# Reading a nanobody interface on an Hpt domain

The binder, a nanobody, covers a largely helical surface of an Hpt domain-containing protein from an unclassified Sulfitobacter. All structures and binding outcomes here come from computation, not measurement.

Target: MIDWEQISVLKEAVGPSAFEEIIVVFFLEVEEAKSKLRDSRATKTIRDTLHFVKGSALSLGFIEFSEHCLRAEKELALGESMQPVIEDLFTIYEKSKLQFLTSCGSKSRAIAQTAPKFHHS

Starting binder: QVQLVETGGGLVQAGGSLRLSCAASGSTFIFDSMGWFRQAPGKEREFVATISSIRGRAYYADSVKGRFTISRDNGKNMVYLQMHSLKPEDTAIYYCAARKGGSFVIESFADYWGQGTQVTVSS

Predicted structure:
């Protein structure tokens, strides 16, 4: 679930160009977090990564993903096996990303991502 | 108690430059994000820029993009705003803000605020 009212507030607050860049940066941050969560065995690194992504997702209206990050933090604190928790988290992220791209930002992002580059040299 | 202190405000002519600084004291942790908001007389406080501690990723409002650069010292609770090509419309009180967990661009998600520093851009 995405908070579309929060998305609207964000877009108005920063402007349409900045909004697109912020969302792209967020997706990049989550992809980096996914790598850290797969590769790290250090509890502090896992905790700090989950905390960062949880806060960022919440502030951008990715509320279901943020809630799963919070659950993952709690499971880590309890000493639970993190592999199934992290894989579930990645599933929720991909669902949320797809939901966003098909509903609000997908046309701009898809066009920008597939537009040919032009160089004058 | 966490305290954010801004410095570097002042009077400058249009087209000029200023550099703002903000330091946090009293924190036992490094903020995930720090940044700047501004409030012109009679207006709502608005987002200017924030920067994360992770890889130094920055977010800018459209109104300042290309003219302002936010940066921070690695592993420290210090943030800077380099302002170029200043316009009279940039006249405002500039507030430092910080968030413990995650990035932010909406003021309601900031955890801590500074007292503000005045920037005045004359014609």
């Amino acid at each position: 679930m995405i908070d579309w009212e929060q998305i609207s507030v964000l877009k108005e607050a920063v402007g349409p160009s900045a909004f697109e860049e912020i969302i792209v940066v967020f997706f990049l941050e989550v992809e980096e977090a996914k790598s850290k969560l797969r590769d790290s065995r250090a509890t502090k690194t896992i905790r700090d990564t989950l905390h960062f992504v949880k806060g960022s997702a919440l502030s951008l209206g990715f509320i279901e993903f943020s809630e799963h990050c919070l659950r993952a933090e709690k499971e880590l604190a309890l000493g639970e096996s993190m592999q199934p928790v992290i894989e579930d988290l990645f599933t929720i992220y991909e669902k949320s990303k797809l939901q966003f791209l098909t509903s609000c930002g997908s046309k701009s992002r898809a066009i920008a991502q597939t537009a040919p580059k032009f160089h004058h040299s | 108690q966490v305290q954010l202190v801004e410095t570097g405000g002042g009077l400058v002519q249009a087209g000029g430059s200023l550099r703002l600084s903000c330091a946090a004291s009293g924190s036992t942790f490094i903020f995930d994000s720090m940044g700047w908001f501004r409030q012109a007389p009679g207006k709502e406080r608005e987002f200017v820029a924030t920067i994360s501690s992770i890889r130094g990723r920055a977010y800018y409002a459209d109104s300042v993009k290309g003219r302002f650069t936010i940066s921070r010292d690695n592993g420290k609770n210090m943030v800077y705003l380099q302002m170029h090509s200043l316009k009279p419309e940039d006249t405002a009180i500039y507030y430092c803000a910080a968030r413990k967990g995650g990035s932010f661009v909406i003021e309601s998600f900031a955890d801590y605020w500074g007292q503000g520093t005045q920037v005045t851009v004359s014609s």

Numbering runs sequentially along each chain, without an antibody scheme. Replacements are always in the binder, and each mutant is compared with the parent sequence, the best design so far.

## Asp32Tyr/Gly102Trp

Problem: Asp32 in CDR1 rests against target Phe52, and Gly102 in CDR3 grazes target Phe52, Gly55 and Ser56. What do aromatic replacements do?

Solution: The mutant is expected to be a much weaker binder. It has no reliable pose, and either ring could be responsible.

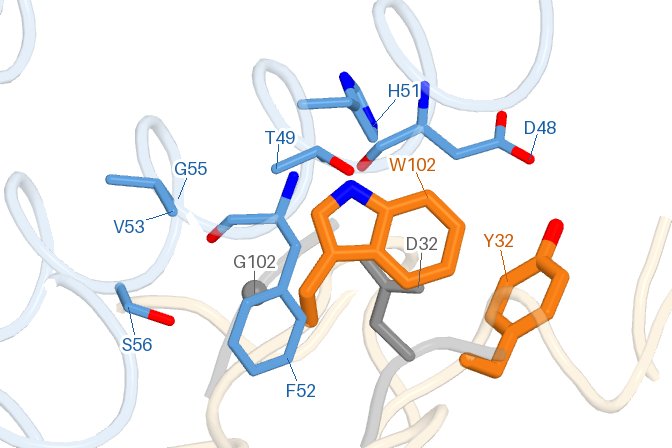
Gly102Trp/Asp32Tyr overlaid on the parent's pose near target Phe52 and Gly55, with old side chains gray, new ones orange and target residues blue. The close-ups each come from a single predicted structure, whose polar contacts are dashed; the text follows the consensus of the predictions, so the two can differ.

## Gly101Ser

Problem: Gly101 in CDR3 brushes target His51 and Gly55. How does serine compare?

Solution: It is predicted to be highly beneficial and enters the parent sequence. Ser101 packs against His51 and hydrogen-bonds to both residues' backbones, probably anchoring the loop. Binder Arg99 and Ser103 also gain hydrogen bonds, while Arg57 and Tyr59 lose polar contacts.

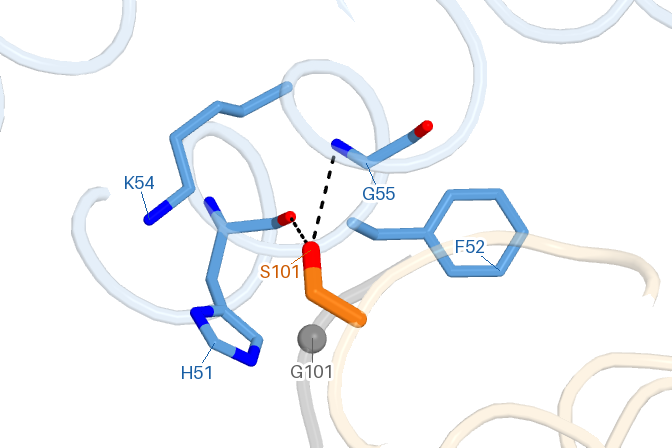
Gly101Ser with target His51 and Gly55.

## Ser108Met

Problem: Ser108 in CDR3 just reaches target Val9. What follows from lengthening it?

Solution: A far weaker binder is expected. Met108 meets target Gln6, while binder Asp32 leaves target Phe52, hinting at a shifted fit.

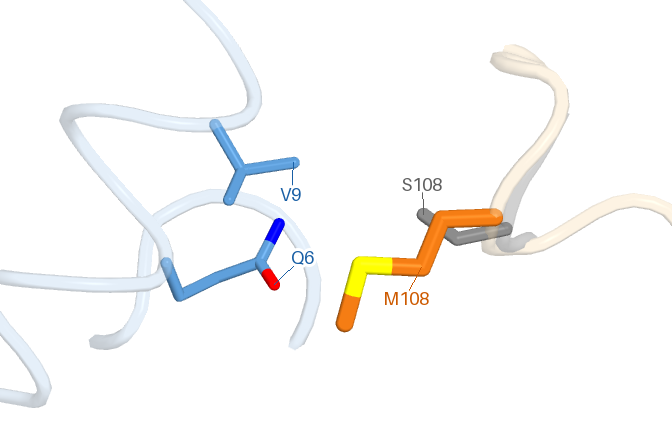
Ser108Met with target Gln6 and Val9.

## Gly102Pro

Problem: Gly102 skims target Phe52, Gly55 and Ser56. Does proline suit it?

Solution: Proline is predicted to be strongly deleterious, leaving the pose uncertain. The loop may need glycine's small size or backbone freedom.

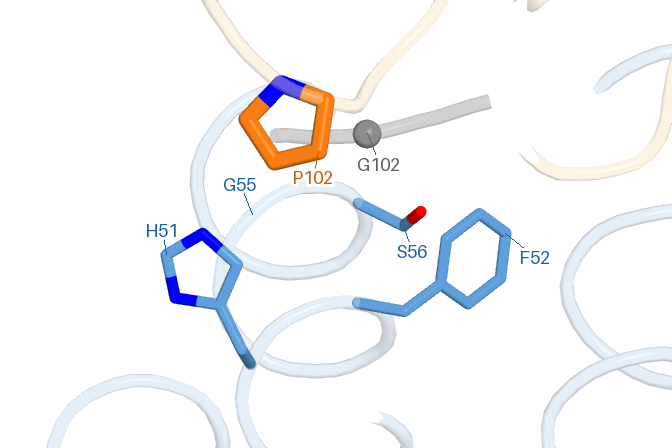
Gly102Pro with target Phe52, Gly55 and Ser56.

## Arg99Pro/Gly102Ala

Problem: Arg99 in CDR3 hydrogen-bonds to target Ser59 and the Gly55 backbone, which Gly102 lies beside. How does this pair fare?

Solution: The mutant is expected to bind much more weakly. Ala102 packs against Gly55, but Pro99 makes no lasting contact and Ser101 loses its bonds to the target backbone. Either replacement could disturb the loop.

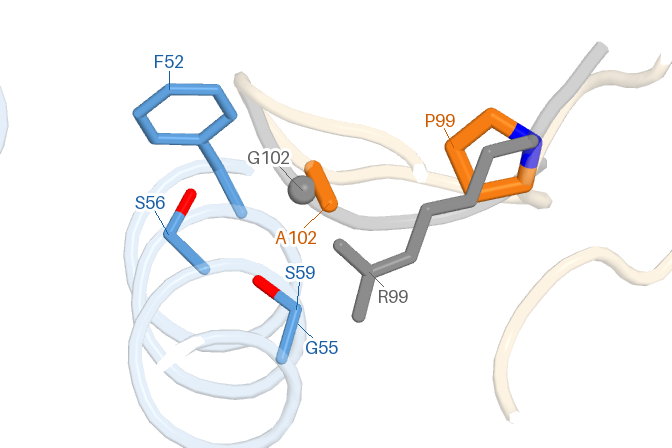
Arg99Pro/Gly102Ala with target Gly55 and Ser59.

## Arg55Gly/Ser101Gly

Problem: Arg55 in CDR2 forms a salt bridge with target Glu32, and Ser101 bonds to the backbone of target His51 and Gly55. What if both become glycine?

Solution: The change is predicted to be very deleterious. Both glycines merely graze their partners, and binder Arg57 takes over the salt bridge. Undoing Gly101Ser probably contributes.

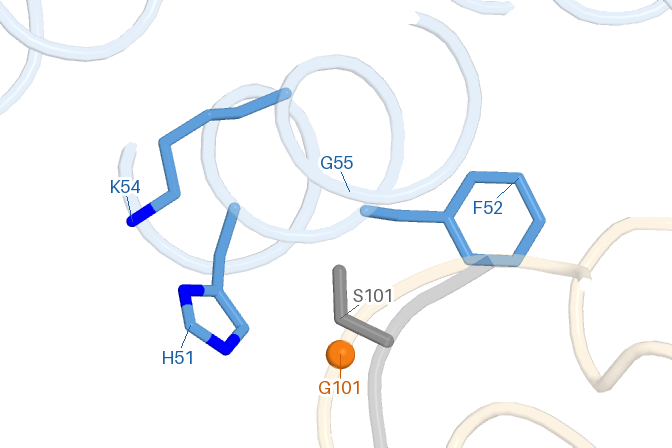
Ser101Gly with target His51 and Gly55.

## Ile54Arg/Arg99Leu

Problem: Ile54 in CDR2 leans on target Phe52, and Arg99 bonds to target Gly55 and Ser59. What does relocating the arginine do?

Solution: A considerably weaker binder is expected. Arg54 keeps the Phe52 contact but nears positively charged target Lys36, while Leu99 has no side-chain hydrogen-bond donor. Both repulsion and lost bonds may matter.

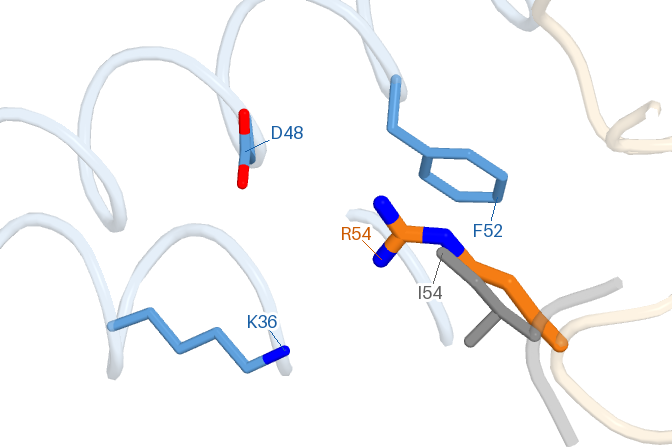
Ile54Arg with target Lys36 and Phe52.

## Ser103Arg

Problem: Ser103 in CDR3 hydrogen-bonds to target Glu29 and Ser56 and touches Phe52. How does arginine compare?

Solution: It is predicted to be strongly deleterious, despite a salt bridge with Glu29. Binder Arg99 and Ser101 lose bonds to the target backbone, suggesting that the bulk displaces the loop.

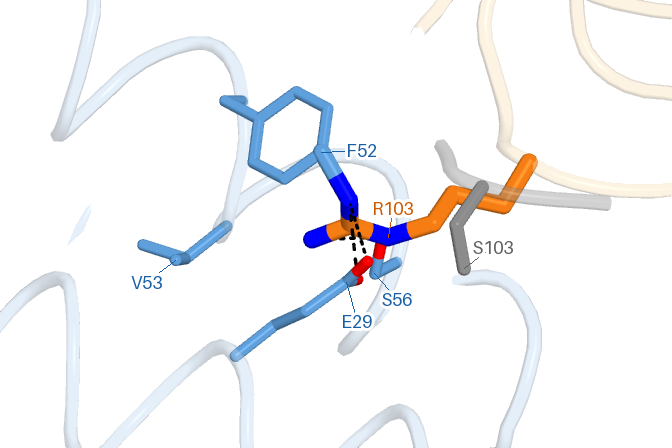
Ser103Arg with target Glu29, Phe52 and Ser56.

## Phe29Val/Lys100Ser

Problem: Phe29 in CDR1 has no consistent target contact, and Lys100 in CDR3 bonds through its backbone to target His51. What does shrinking both do?

Solution: This mutant is expected to be a stronger binder and becomes the parent sequence. Val29 stays off the target and Ser100 keeps the same bond, so the contacts do not explain the gain.

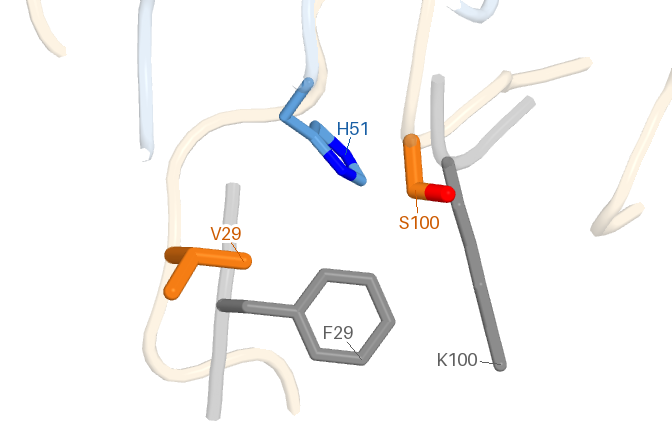
Lys100Ser/Phe29Val with target His51.

## Tyr59Val/Gly102Ile

Problem: Tyr59 in CDR2 covers target Glu21, Ile22 and Val25, while Gly102 skims target His51, Phe52, Gly55 and Ser56. Do branched side chains suit them?

Solution: The pair is predicted to be highly deleterious. Val59 trades target Val25 for Ala18. Ile102 settles on target Gly55 and Ser59, possibly crowding out binder Arg99, which loses both.

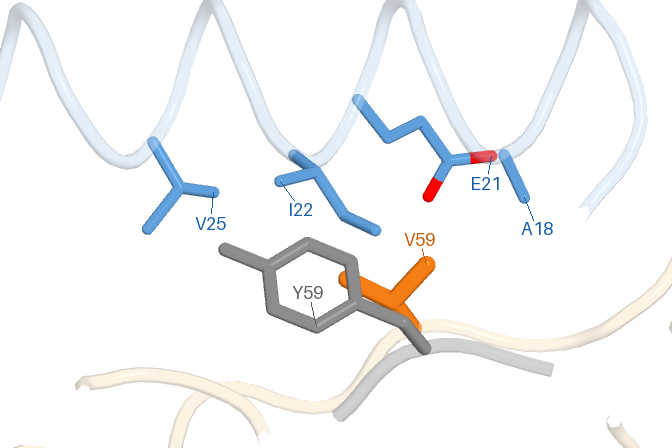
Tyr59Val with target Ala18, Glu21, Ile22 and Val25.

## Val29Phe/Arg99Asn

Problem: Val29 makes no regular target contact, whereas Arg99 bonds to target Gly55 and Ser59. What happens when both change?

Solution: Expected binding is much weaker. Neither new residue holds the target, and Ser101's bonds to the target backbone vanish. Asparagine may be too short, though restoring Phe29 could also count.

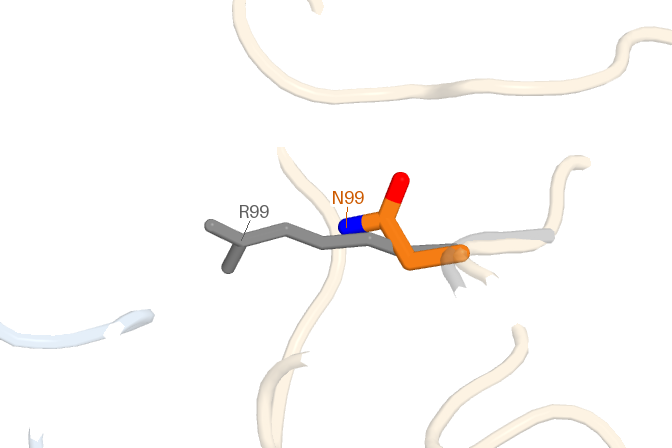
Arg99Asn with the parent overlaid on the mutant's pose and no target residue near enough to draw.

## Gly102Phe/Phe104Tyr

Problem: Gly102 grazes the target around Gly55, and Phe104 in CDR3 nestles against target Leu10, Ile22, Ser56 and Ser59. How do an added ring and hydroxyl fare?

Solution: They are predicted to be severely deleterious together. With no dependable pose, crowding at either position is only a guess.

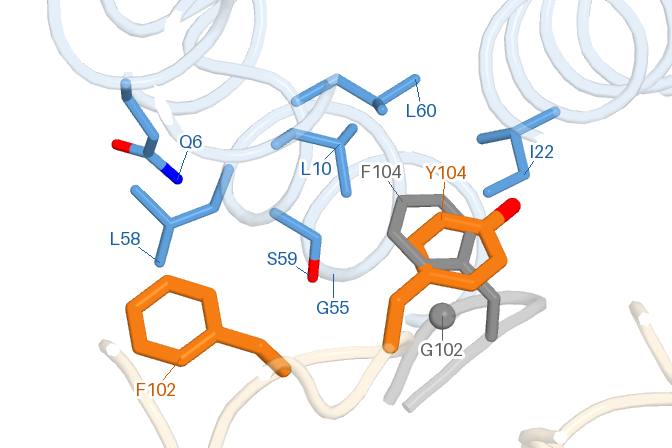
Phe104Tyr/Gly102Phe with target Leu10, Ile22, Gly55 and Ser59.

## Arg55Lys/Gly102His

Problem: Arg55 pairs with target Glu32, and Gly102 brushes target Gly55. What do lysine and histidine bring?

Solution: The mutant is expected to be a far weaker binder. Lys55 preserves the salt bridge, so suspicion falls on His102, which contacts target Gly55, Leu58 and Ser59 while binder Arg99 loses Gly55.

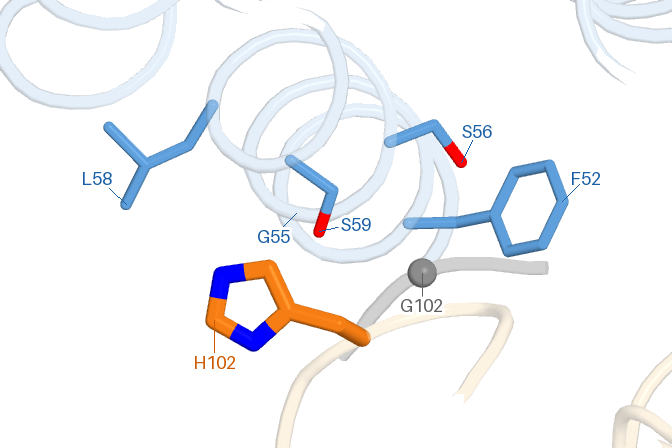
Gly102His with target Gly55, Leu58 and Ser59.

## Gly102Met/Phe104Ile

Problem: Gly102 lies lightly against target Gly55, and Phe104 spans target Leu10, Ile22, Ser56 and Ser59. What about aliphatic replacements?

Solution: The combination is predicted to be very deleterious. Met102 reaches target Leu58 and Ser59, Ile104 gives up Leu10 and Ser56, and binder Arg99 loses its hydrogen bonds. Crowding and poorer packing may both contribute.

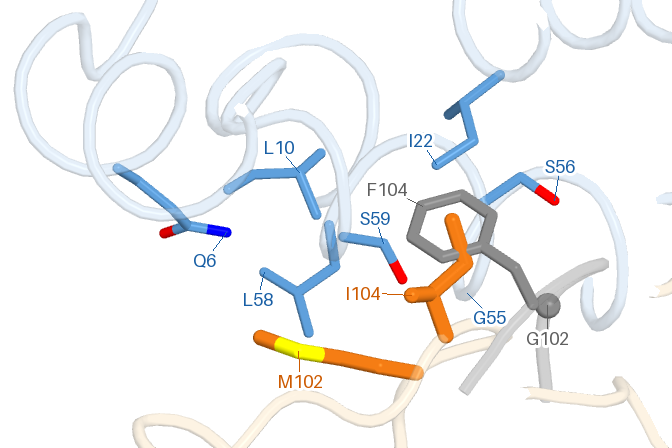
Phe104Ile/Gly102Met with target Leu10, Ile22, Leu58 and Ser59.

## Ser101Asp

Problem: Ser101 hydrogen-bonds to the backbone of target His51 and Gly55. What does a carboxylate do here?

Solution: A much weaker binder is expected. Asp101 bonds to His51, but both backbone bonds disappear, probably because a carboxylate cannot donate to carbonyl oxygens as a hydroxyl can.

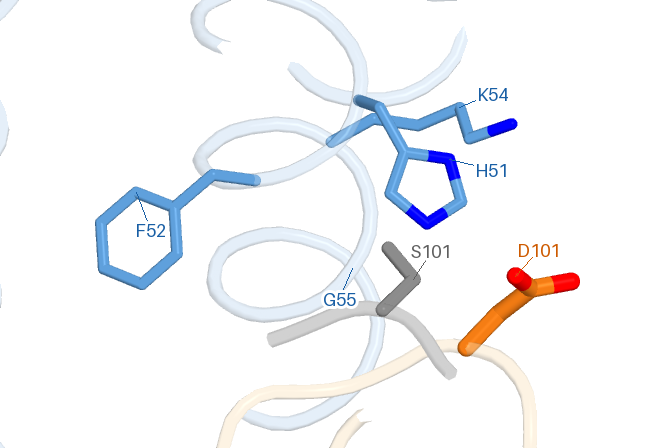
Ser101Asp with target His51 and Gly55.

## Ile54Leu/Phe109Ile

Problem: Ile54 touches target Phe52, and Phe109 in CDR3 lies across target Gln6, Leu58 and Ser59. Are other hydrophobic residues equivalent?

Solution: These are predicted to be strongly deleterious. Leu54 retains Phe52, but Ile109 keeps only Ser59, making the lost ring the likelier cause. Binder Ser100 and Ser103 also lose hydrogen bonds.

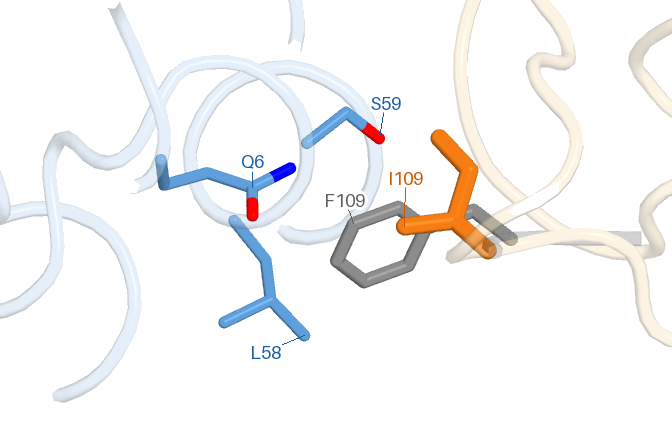
Phe109Ile with target Gln6, Leu58 and Ser59.

## What the target wants

The best design carries Phe29Val/Lys100Ser/Gly101Ser and is expected to be a much stronger binder than the starting nanobody.

Final binder: QVQLVETGGGLVQAGGSLRLSCAASGSTVIFDSMGWFRQAPGKEREFVATISSIRGRAYYADSVKGRFTISRDNGKNMVYLQMHSLKPEDTAIYYCAARSSGSFVIESFADYWGQGTQVTVSS

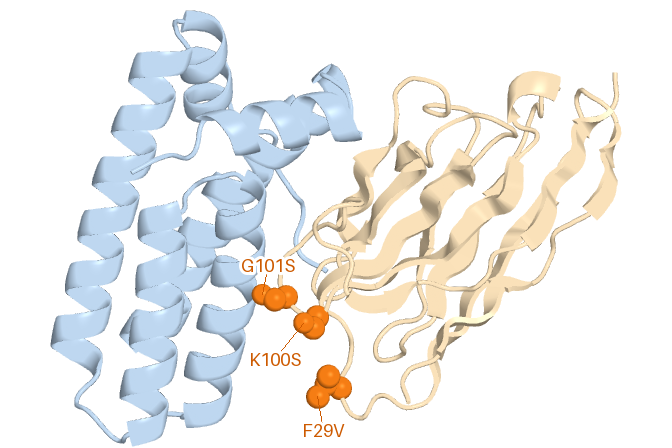
The final complex, with the target pale blue, the binder pale orange and changed side chains as orange spheres.

The predictions favor a CDR3 fitted closely to the target helix running from His51 to Ser59. Its clearest preferences are serine at 101 for backbone hydrogen bonds, flexible glycine at 102, and compact serines over arginine at 103 and methionine at 108.

Evidence from paired replacements is less direct. It supports the long donor Arg99, Phe104 against target Leu10 and Ile22, and Phe109 against target Leu58. In CDR2 it supports hydrophobic Ile54 on target Phe52, a positive residue at 55 facing target Glu32, and Tyr59 over target Ile22 and Val25.

The predictions disfavor any tested side chain at 102, an acid at 101 and, tentatively, positive charge near target Lys36. New contacts do not appear to repay disrupting CDR3's hydrogen bonds.